The target is a DUF4489 domain-containing protein from Oscillospiraceae.

Target sequence: MAAEYSANVLQTVEPGLPVIFTESPVPCNRGLIFHRDESGVFQLANNSPVRNCGCSCGCNGCRNVYETLYRVSFHGNIAVSEEGDAEEIQIAITIDGEADPSSIMRFTPAEVGDFGNVGAEIIVAVPSLCGCESVSVRNISTQAIDVQNANITFDYIGVRRVF

Starting minibinder sequence: SERAMYREAAREIREELEEAETADDLDNLLMRIAQVANHMPDPSPLLEAAYRMYKKEPTSPEEIAERRRSLRELIARVEAYFNQ

In silico complex, binder last:
Amino acid sequence: MAAEYSANVLQTVEPGLPVIFTESPVPCNRGLIFHRDESGVFQLANNSPVRNCGCSCGCNGCRNVYETLYRVSFHGNIAVSEEGDAEEIQIAITIDGEADPSSIMRFTPAEVGDFGNVGAEIIVAVPSLCGCESVSVRNISTQAIDVQNANITFDYIGVRRVF
Amino acid sequence: SERAMYREAAREIREELEEAETADDLDNLLMRIAQVANHMPDPSPLLEAAYRMYKKEPTSPEEIAERRRSLRELIARVEAYFNQ
């Protein structure tokens, strides 16, 4: 099972905000990937056979027995926005709002408006206790960036027993 | 058994659905219904329905009531399967 989302039209992403995906050429039918229309946030659902105790519910007697694994792959073209400085810009895949360090994508343009191609791939594990994990691709720079030809894919790998 | 675990999960979702108050509560239940449905032999119609519901967040009391009604229908179908 795979899902694909894209945004081919140029967008400007302010610091801390996610890249918005506006197209779903291959929408998820399995693996439980959930996405609001024209949103930058994806919910990757737990697909464990055991009872889920969503993290927000505070179930103290539950523990993780299983994890649901997804491969998340992003690529796109990025540039410093017209009003910025030709300095290093960065984006990253974030899990629950926190950047995954191994997914940090860096580009230092020669000039404002020059595009560079970046990409990263990680594996996200959704614990059976949490119900889902929120995934996005965020501008982790201090200046606005332009993004074009953004593409993200999700591959359901499986469920594994943790303990 | 795993079947018994899914039967219990479906019952819990059905009961929690009547106490859900916010759009976020309903969306969490929607995802939980989909998770249980994914263990049925032919889950695709239910998963597609859940996916379509999630695309637009319910924002009015009328939309929330409609979402709750739709979720009742989905969970009833899931629960019926696991109670066989």

All structures are predicted, and every binding outcome is computed from their interfaces rather than measured.

## Round 1: E19R

With E19R on the binder, predicted binding rises relative to the starting design. Position 19 lies in helix 1, and neither glutamate nor arginine makes a lasting contact with the target. Elsewhere, binder E57 gains a salt bridge to target R36, and binder Y51 leaves target Y5 and P27 for F34. The charge reversal may act indirectly, but the contacts do not show how. The variant becomes the parent sequence.

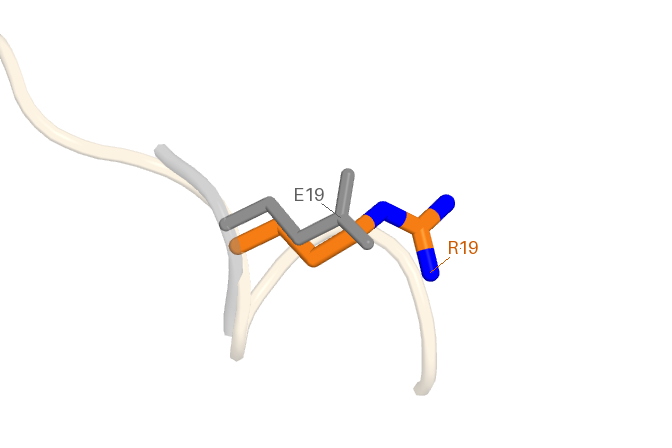
E19R, with the old side chain in gray and the new in orange; target residues, blue in close-ups, are too distant to be drawn here. Dashes in these pictures mark polar contacts in a single prediction; the description keeps to bonds found in a majority of the models.

## Round 2: M5L

Built from the parent sequence, the M5L variant is predicted to be the stronger binder. In helix 1, methionine rests against target V50, whereas leucine only grazes P49 and V50, and binder K55 loses its salt bridge to target D37. Leucine keeps the position hydrophobic with a less flexible side chain, although the contacts themselves do not explain the gain. M5L joins E19R in the parent sequence.

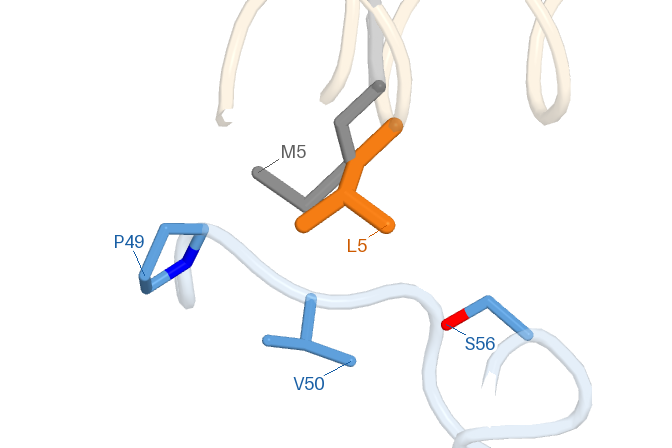
M5L beside target P49, V50 and S56.

## Round 3: Y54Q

The modelled interaction between the target and the Y54Q variant suffers greatly. Binder Y54, in helix 3, lies against target F34, H35 and R36 and forms a backbone hydrogen bond to R36. With glutamine, the binder can no longer be placed reliably on the target. Glutamine could supply the same backbone bond, so the loss probably reflects the missing aromatic surface. Y54 is retained.

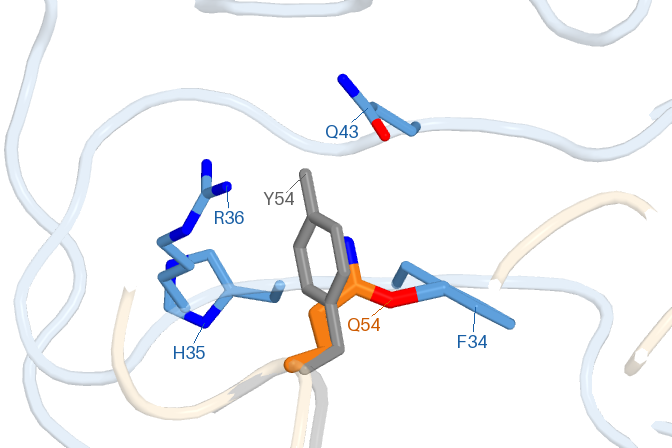
Y54Q with target F34, H35, R36 and Q43.

## Round 4: A34Q

A34Q is expected to leave the binder much less able to bind the target. The alanine, in helix 2, sits against target F34. Glutamine keeps that contact and reaches target G31, but binder N38, one turn along the helix, loses its hydrogen bonds to target R30. A longer, polar side chain appears to disturb the close fit against this target loop, and the change is discarded.

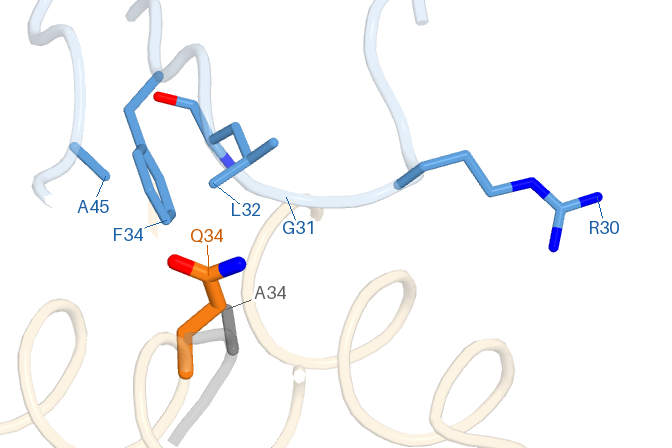
A34Q among target R30, G31, L32, F34 and A45.

## Round 5: M31F

The binder bearing M31F is predicted to engage the target less tightly than the parent sequence does. At this helix 2 position, both side chains contact target F34, Q43 and C132. Some packing is gained elsewhere, but hydrogen bonds from binder N38, H39 and Y51 to target R30, N47 and N29, respectively, are lost. The rigid ring may fit only by shifting the binder, whereas methionine can bend to the surface. M31 stays.

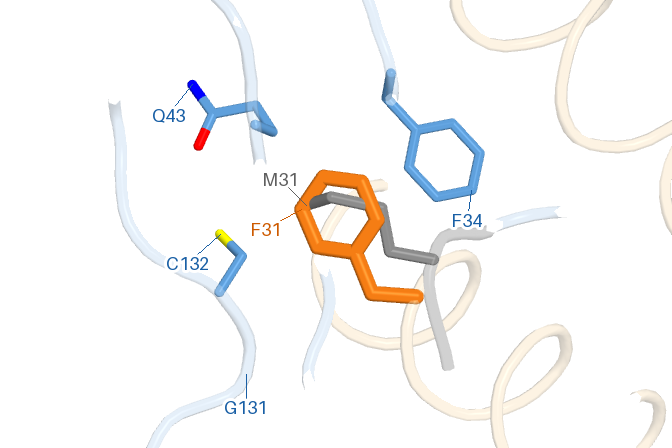
M31F against target F34, Q43, G131 and C132.

## Round 6: D27L

If D27L were made, binding would probably be severely compromised. Binder D27, in helix 2, forms a salt bridge with target R36, and the leucine variant yields no dependable model of the complex. The likely reason is that a hydrophobic side chain offers the arginine neither an opposite charge nor a hydrogen bond acceptor. The parent sequence keeps its aspartate.

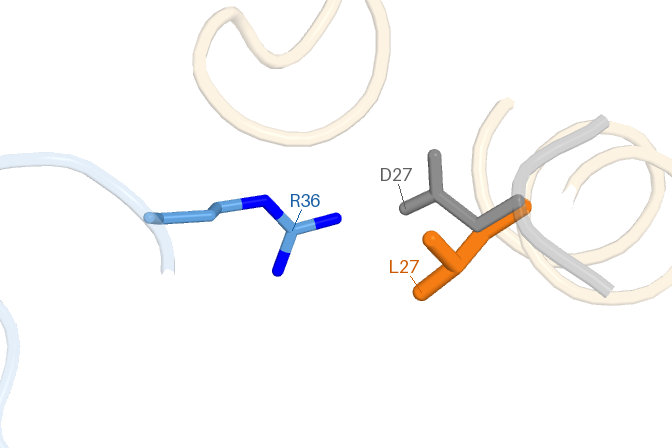
D27L opposite target R36.

## Round 7: Y54F/E57K

With Y54F/E57K on the binder, computed binding falls below that of the parent sequence. Phenylalanine preserves the contacts of binder Y54 and adds target Q43. In the loop after helix 3, binder K57 still touches target R36 but brings a positive charge close to it, and binder Y51 loses its hydrogen bond to target N29 and its packing with L32. Repulsion is a plausible cause, though it cannot be separated from removal of the tyrosine hydroxyl. Neither change is kept.

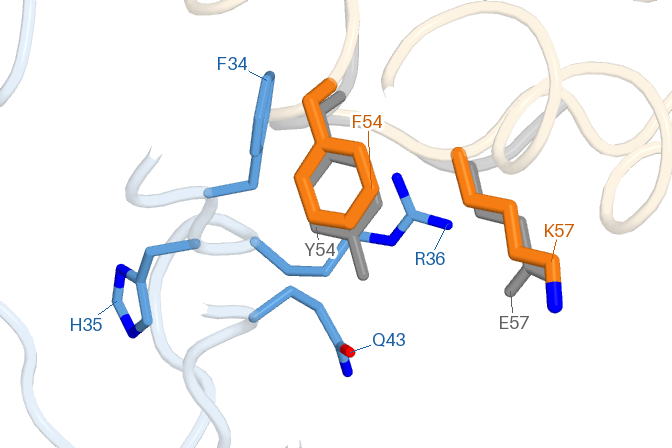
Y54F/E57K with target F34, H35, R36 and Q43.

## Round 8: A34I/K55R

The A34I/K55R variant, derived from the parent sequence, is by far the weaker binder in the prediction. At the end of helix 3, arginine keeps the backbone hydrogen bond and packing that binder K55 makes with target D37, and adds a salt bridge. Isoleucine touches target G31 as well as F34, while binder N38, P43 and Y51 lose contacts along target N29 to L32. The resemblance to A34Q suggests crowding at position 34, although neither change is tested alone. Both are dropped.

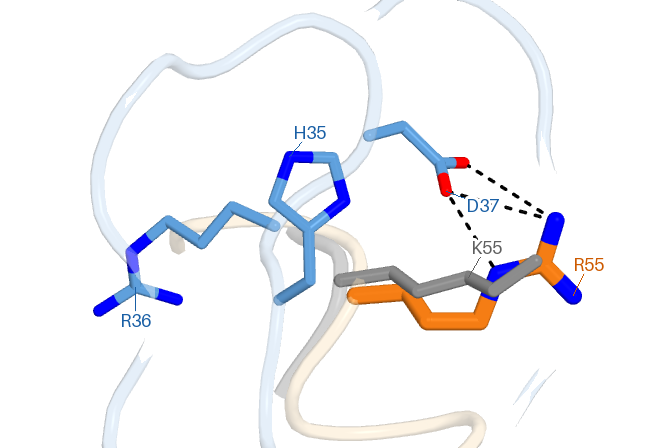
K55R near target H35, R36 and D37.

## Round 9: E57Q

The predicted interaction between the target and the E57Q variant suffers. Glutamine lies against target R36 as glutamate does, but carries no charge. Binder Q35 and K55 gain contacts, while binder N38 and H39 lose hydrogen bonds to target R30 and N47. An acidic residue near target R36 therefore seems helpful even without a persistent salt bridge, a reading consistent with round 7. E57 remains.

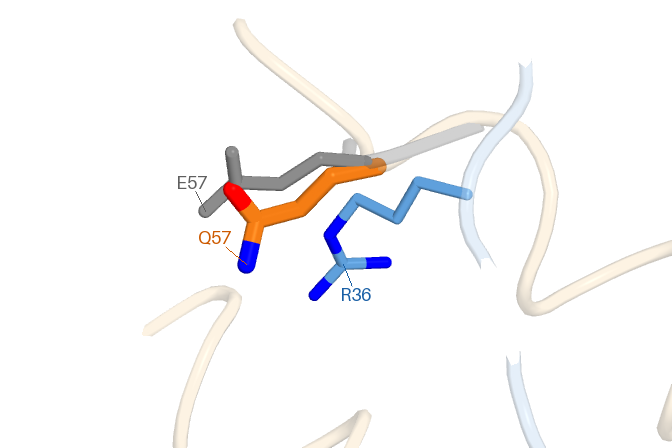
E57Q next to target R36.

## Round 10: A34W/E57Q

A34W/E57Q is predicted to leave the binder far less able to bind the target. The parent residues contact target F34 and R36, respectively, but no credible bound arrangement emerges for the variant. Because E57Q alone causes a smaller loss, the further damage points to tryptophan, which is presumably too large for the space alanine occupies. The parent sequence is unchanged.

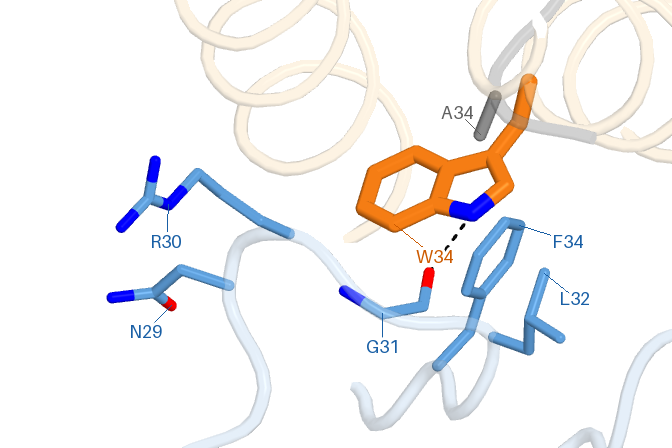
A34W with target N29, R30, G31, L32 and F34.

## Round 11: M31S

In the model, the binder bearing M31S engages the target much less tightly than the parent sequence does. Serine gives up the contacts of methionine with target F34, Q43 and C132 and merely brushes A45. Binder Y51 also loses its hydrogen bond to target N29. Taken with M31F, this suggests that the site needs nonpolar reach as well as flexibility. The change is set aside.

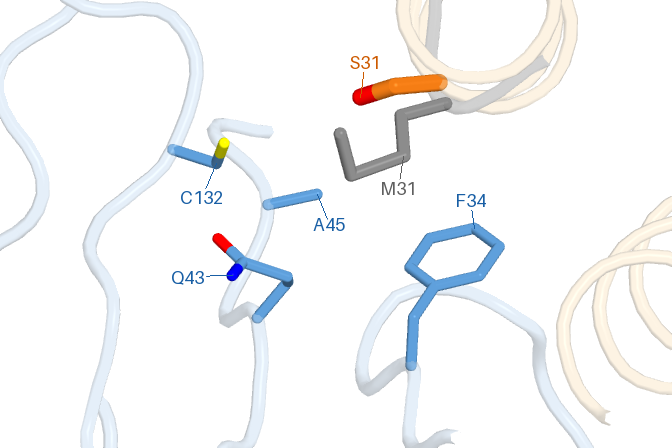
M31S facing target F34, Q43, A45 and C132.

## Round 12: Y51M

If Y51M were made, binding would be expected to weaken. Binder Y51, in helix 3, contacts target C28, N29, L32 and F34 and forms hydrogen bonds with the backbone of N29 and L32. Methionine retains only the packing with C28 and F34, and binder N38 loses contacts with the same loop. The exposed target backbone appears to favor a polar partner, which methionine does not provide. The change is not adopted.

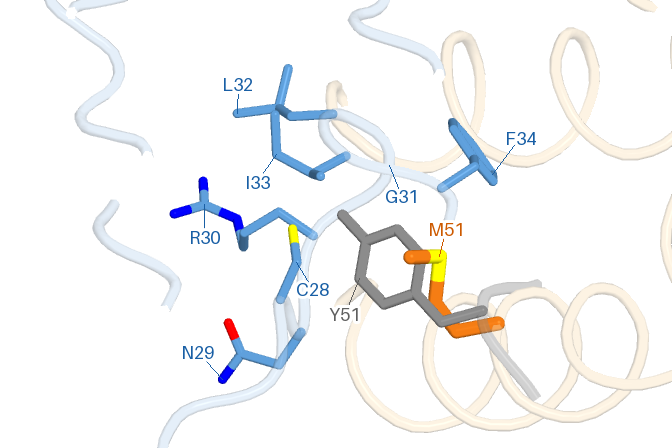
Y51M along target residues C28 to F34.

## Round 13: E16I

With E16I on the binder, predicted binding drops sharply relative to the parent sequence. Neither residue at this helix 1 position maintains contact with the target, so direct interactions do not explain the result. At a distance, binder N38 and Y51 lose their packing against target L32, and N38 loses a hydrogen bond to target R30. E16 is kept.

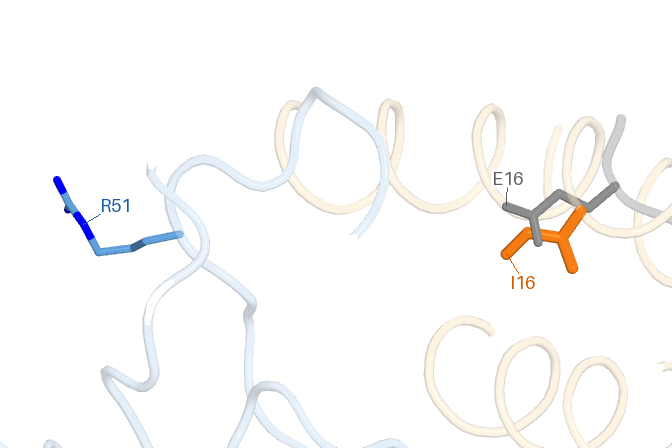
E16I with target R51.

## Round 14: N38P/L47F

Built from the parent sequence, the N38P/L47F variant is computed to be much the weaker binder. Binder N38, in helix 2, forms hydrogen bonds with target R30 and N47 and rests on L32, whereas proline scarcely reaches N47. In helix 3, phenylalanine keeps the contact of binder L47 with target R30 and adds G31. Proline cannot donate hydrogen bonds and may distort the helix, but the larger ring could also crowd the target loop. Neither change is carried forward.

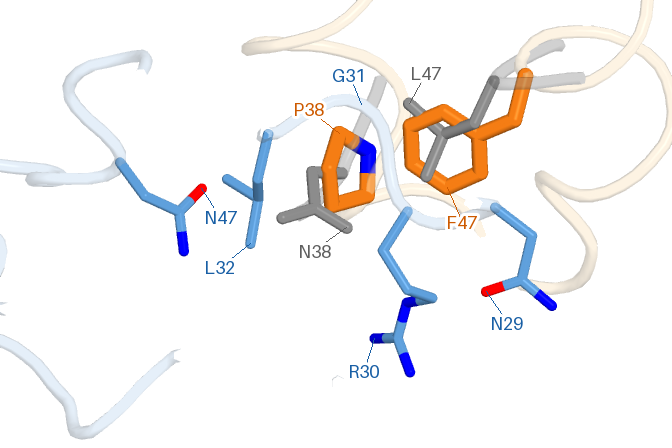
N38P/L47F with target N29, R30, G31, L32 and N47.

## Round 15: A9M

The computed interaction between the target and the A9M variant suffers heavily. Binder A9, in helix 1, makes only glancing contact with target R51, and methionine finds no stable partner despite its length. Binder L5 settles against target P49, but binder N38 and Y51 lose hydrogen bonds to target R30 and N29. The added bulk may alter how the binder sits, though the local contacts leave the cause unclear. A9 is retained.

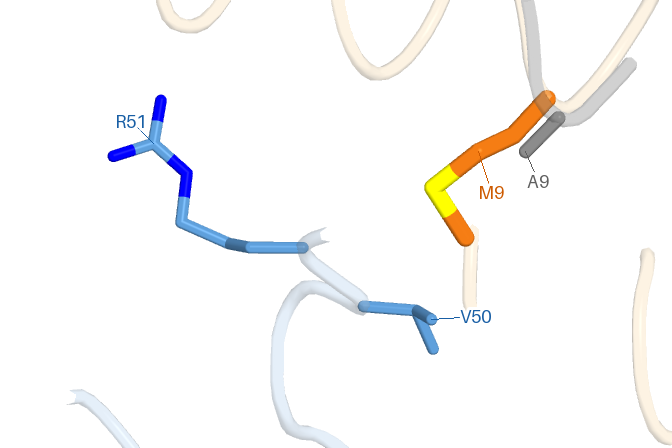
A9M near target V50 and R51.

## Round 16: L30I/Y51H

L30I/Y51H is predicted to leave the binder better able to bind the target. In helix 2, isoleucine lightly touches target F34, where leucine has no regular contact. Histidine keeps the packing of binder Y51 against target C28, N29 and F34, but bonds to the backbone of C28 and G31 instead of N29 and L32. Binder E48 gains a backbone hydrogen bond with target N29 and binder S44 meets target R30, while binder N38 loses its bonds to R30. A smaller polar ring may let helix 3 approach the loop more closely, although the two changes cannot be credited separately. Both are kept.

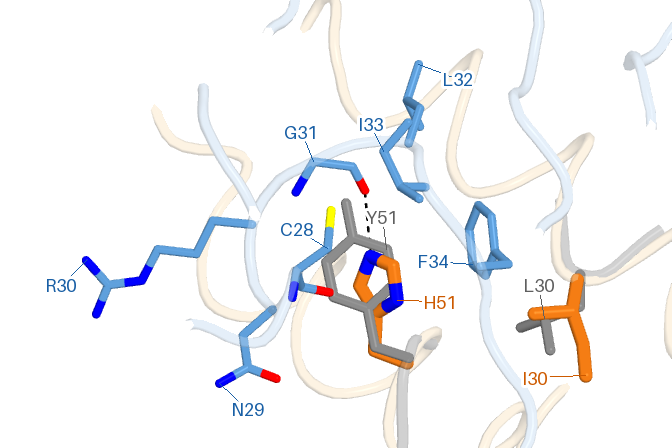
L30I/Y51H along target residues C28 to F34.

## What the target favors

The best design overall carries M5L/E19R/L30I/Y51H and is predicted, with a confidently modelled interface, to bind far better than the starting design.

Final sequence: SERALYREAAREIREELERAETADDLDNLIMRIAQVANHMPDPSPLLEAAHRMYKKEPTSPEEIAERRRSLRELIARVEAYFNQ

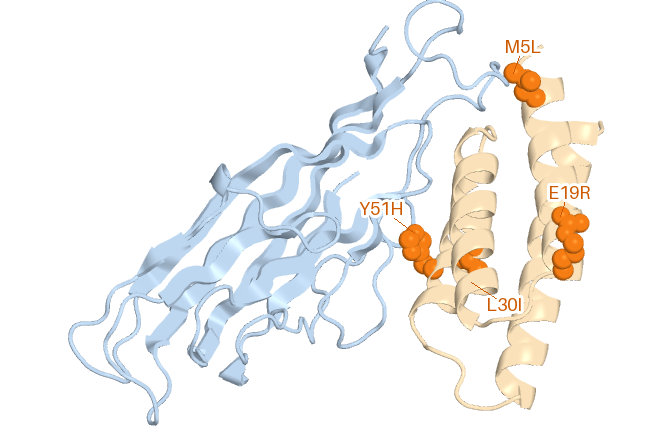
The final complex, with the target in pale blue, the binder in pale orange and the M5L/E19R/L30I/Y51H side chains as orange spheres.

The predictions favor a binder whose helices 2 and 3 fit closely against the target loop from C28 to D37. Around target F34, they prefer a flexible hydrophobic methionine at binder position 31, a small alanine at 34 and an aromatic ring at 54. Near target R36, they prefer acidic residues at binder positions 27 and 57. Binder position 51 is best served by a ring that can also bond to the target backbone, with histidine favored in combination with I30. Asparagine at 38 supplies a hydrogen bond to target N47.

The predictions argue against bulk at binder position 34, serine or phenylalanine at 31, loss of the rings at 51 or 54, removal of either acid, and the N38P/L47F pair. An added salt bridge is no guarantee of improvement, since the one between binder K55 and target D37 returns in several variants with weaker predicted binding. Helix 1 matters despite its sparse contacts: the predictions favor L5 and R19 and disfavor M9 and I16, so positions at or beyond the edge of the interface cannot be assumed neutral.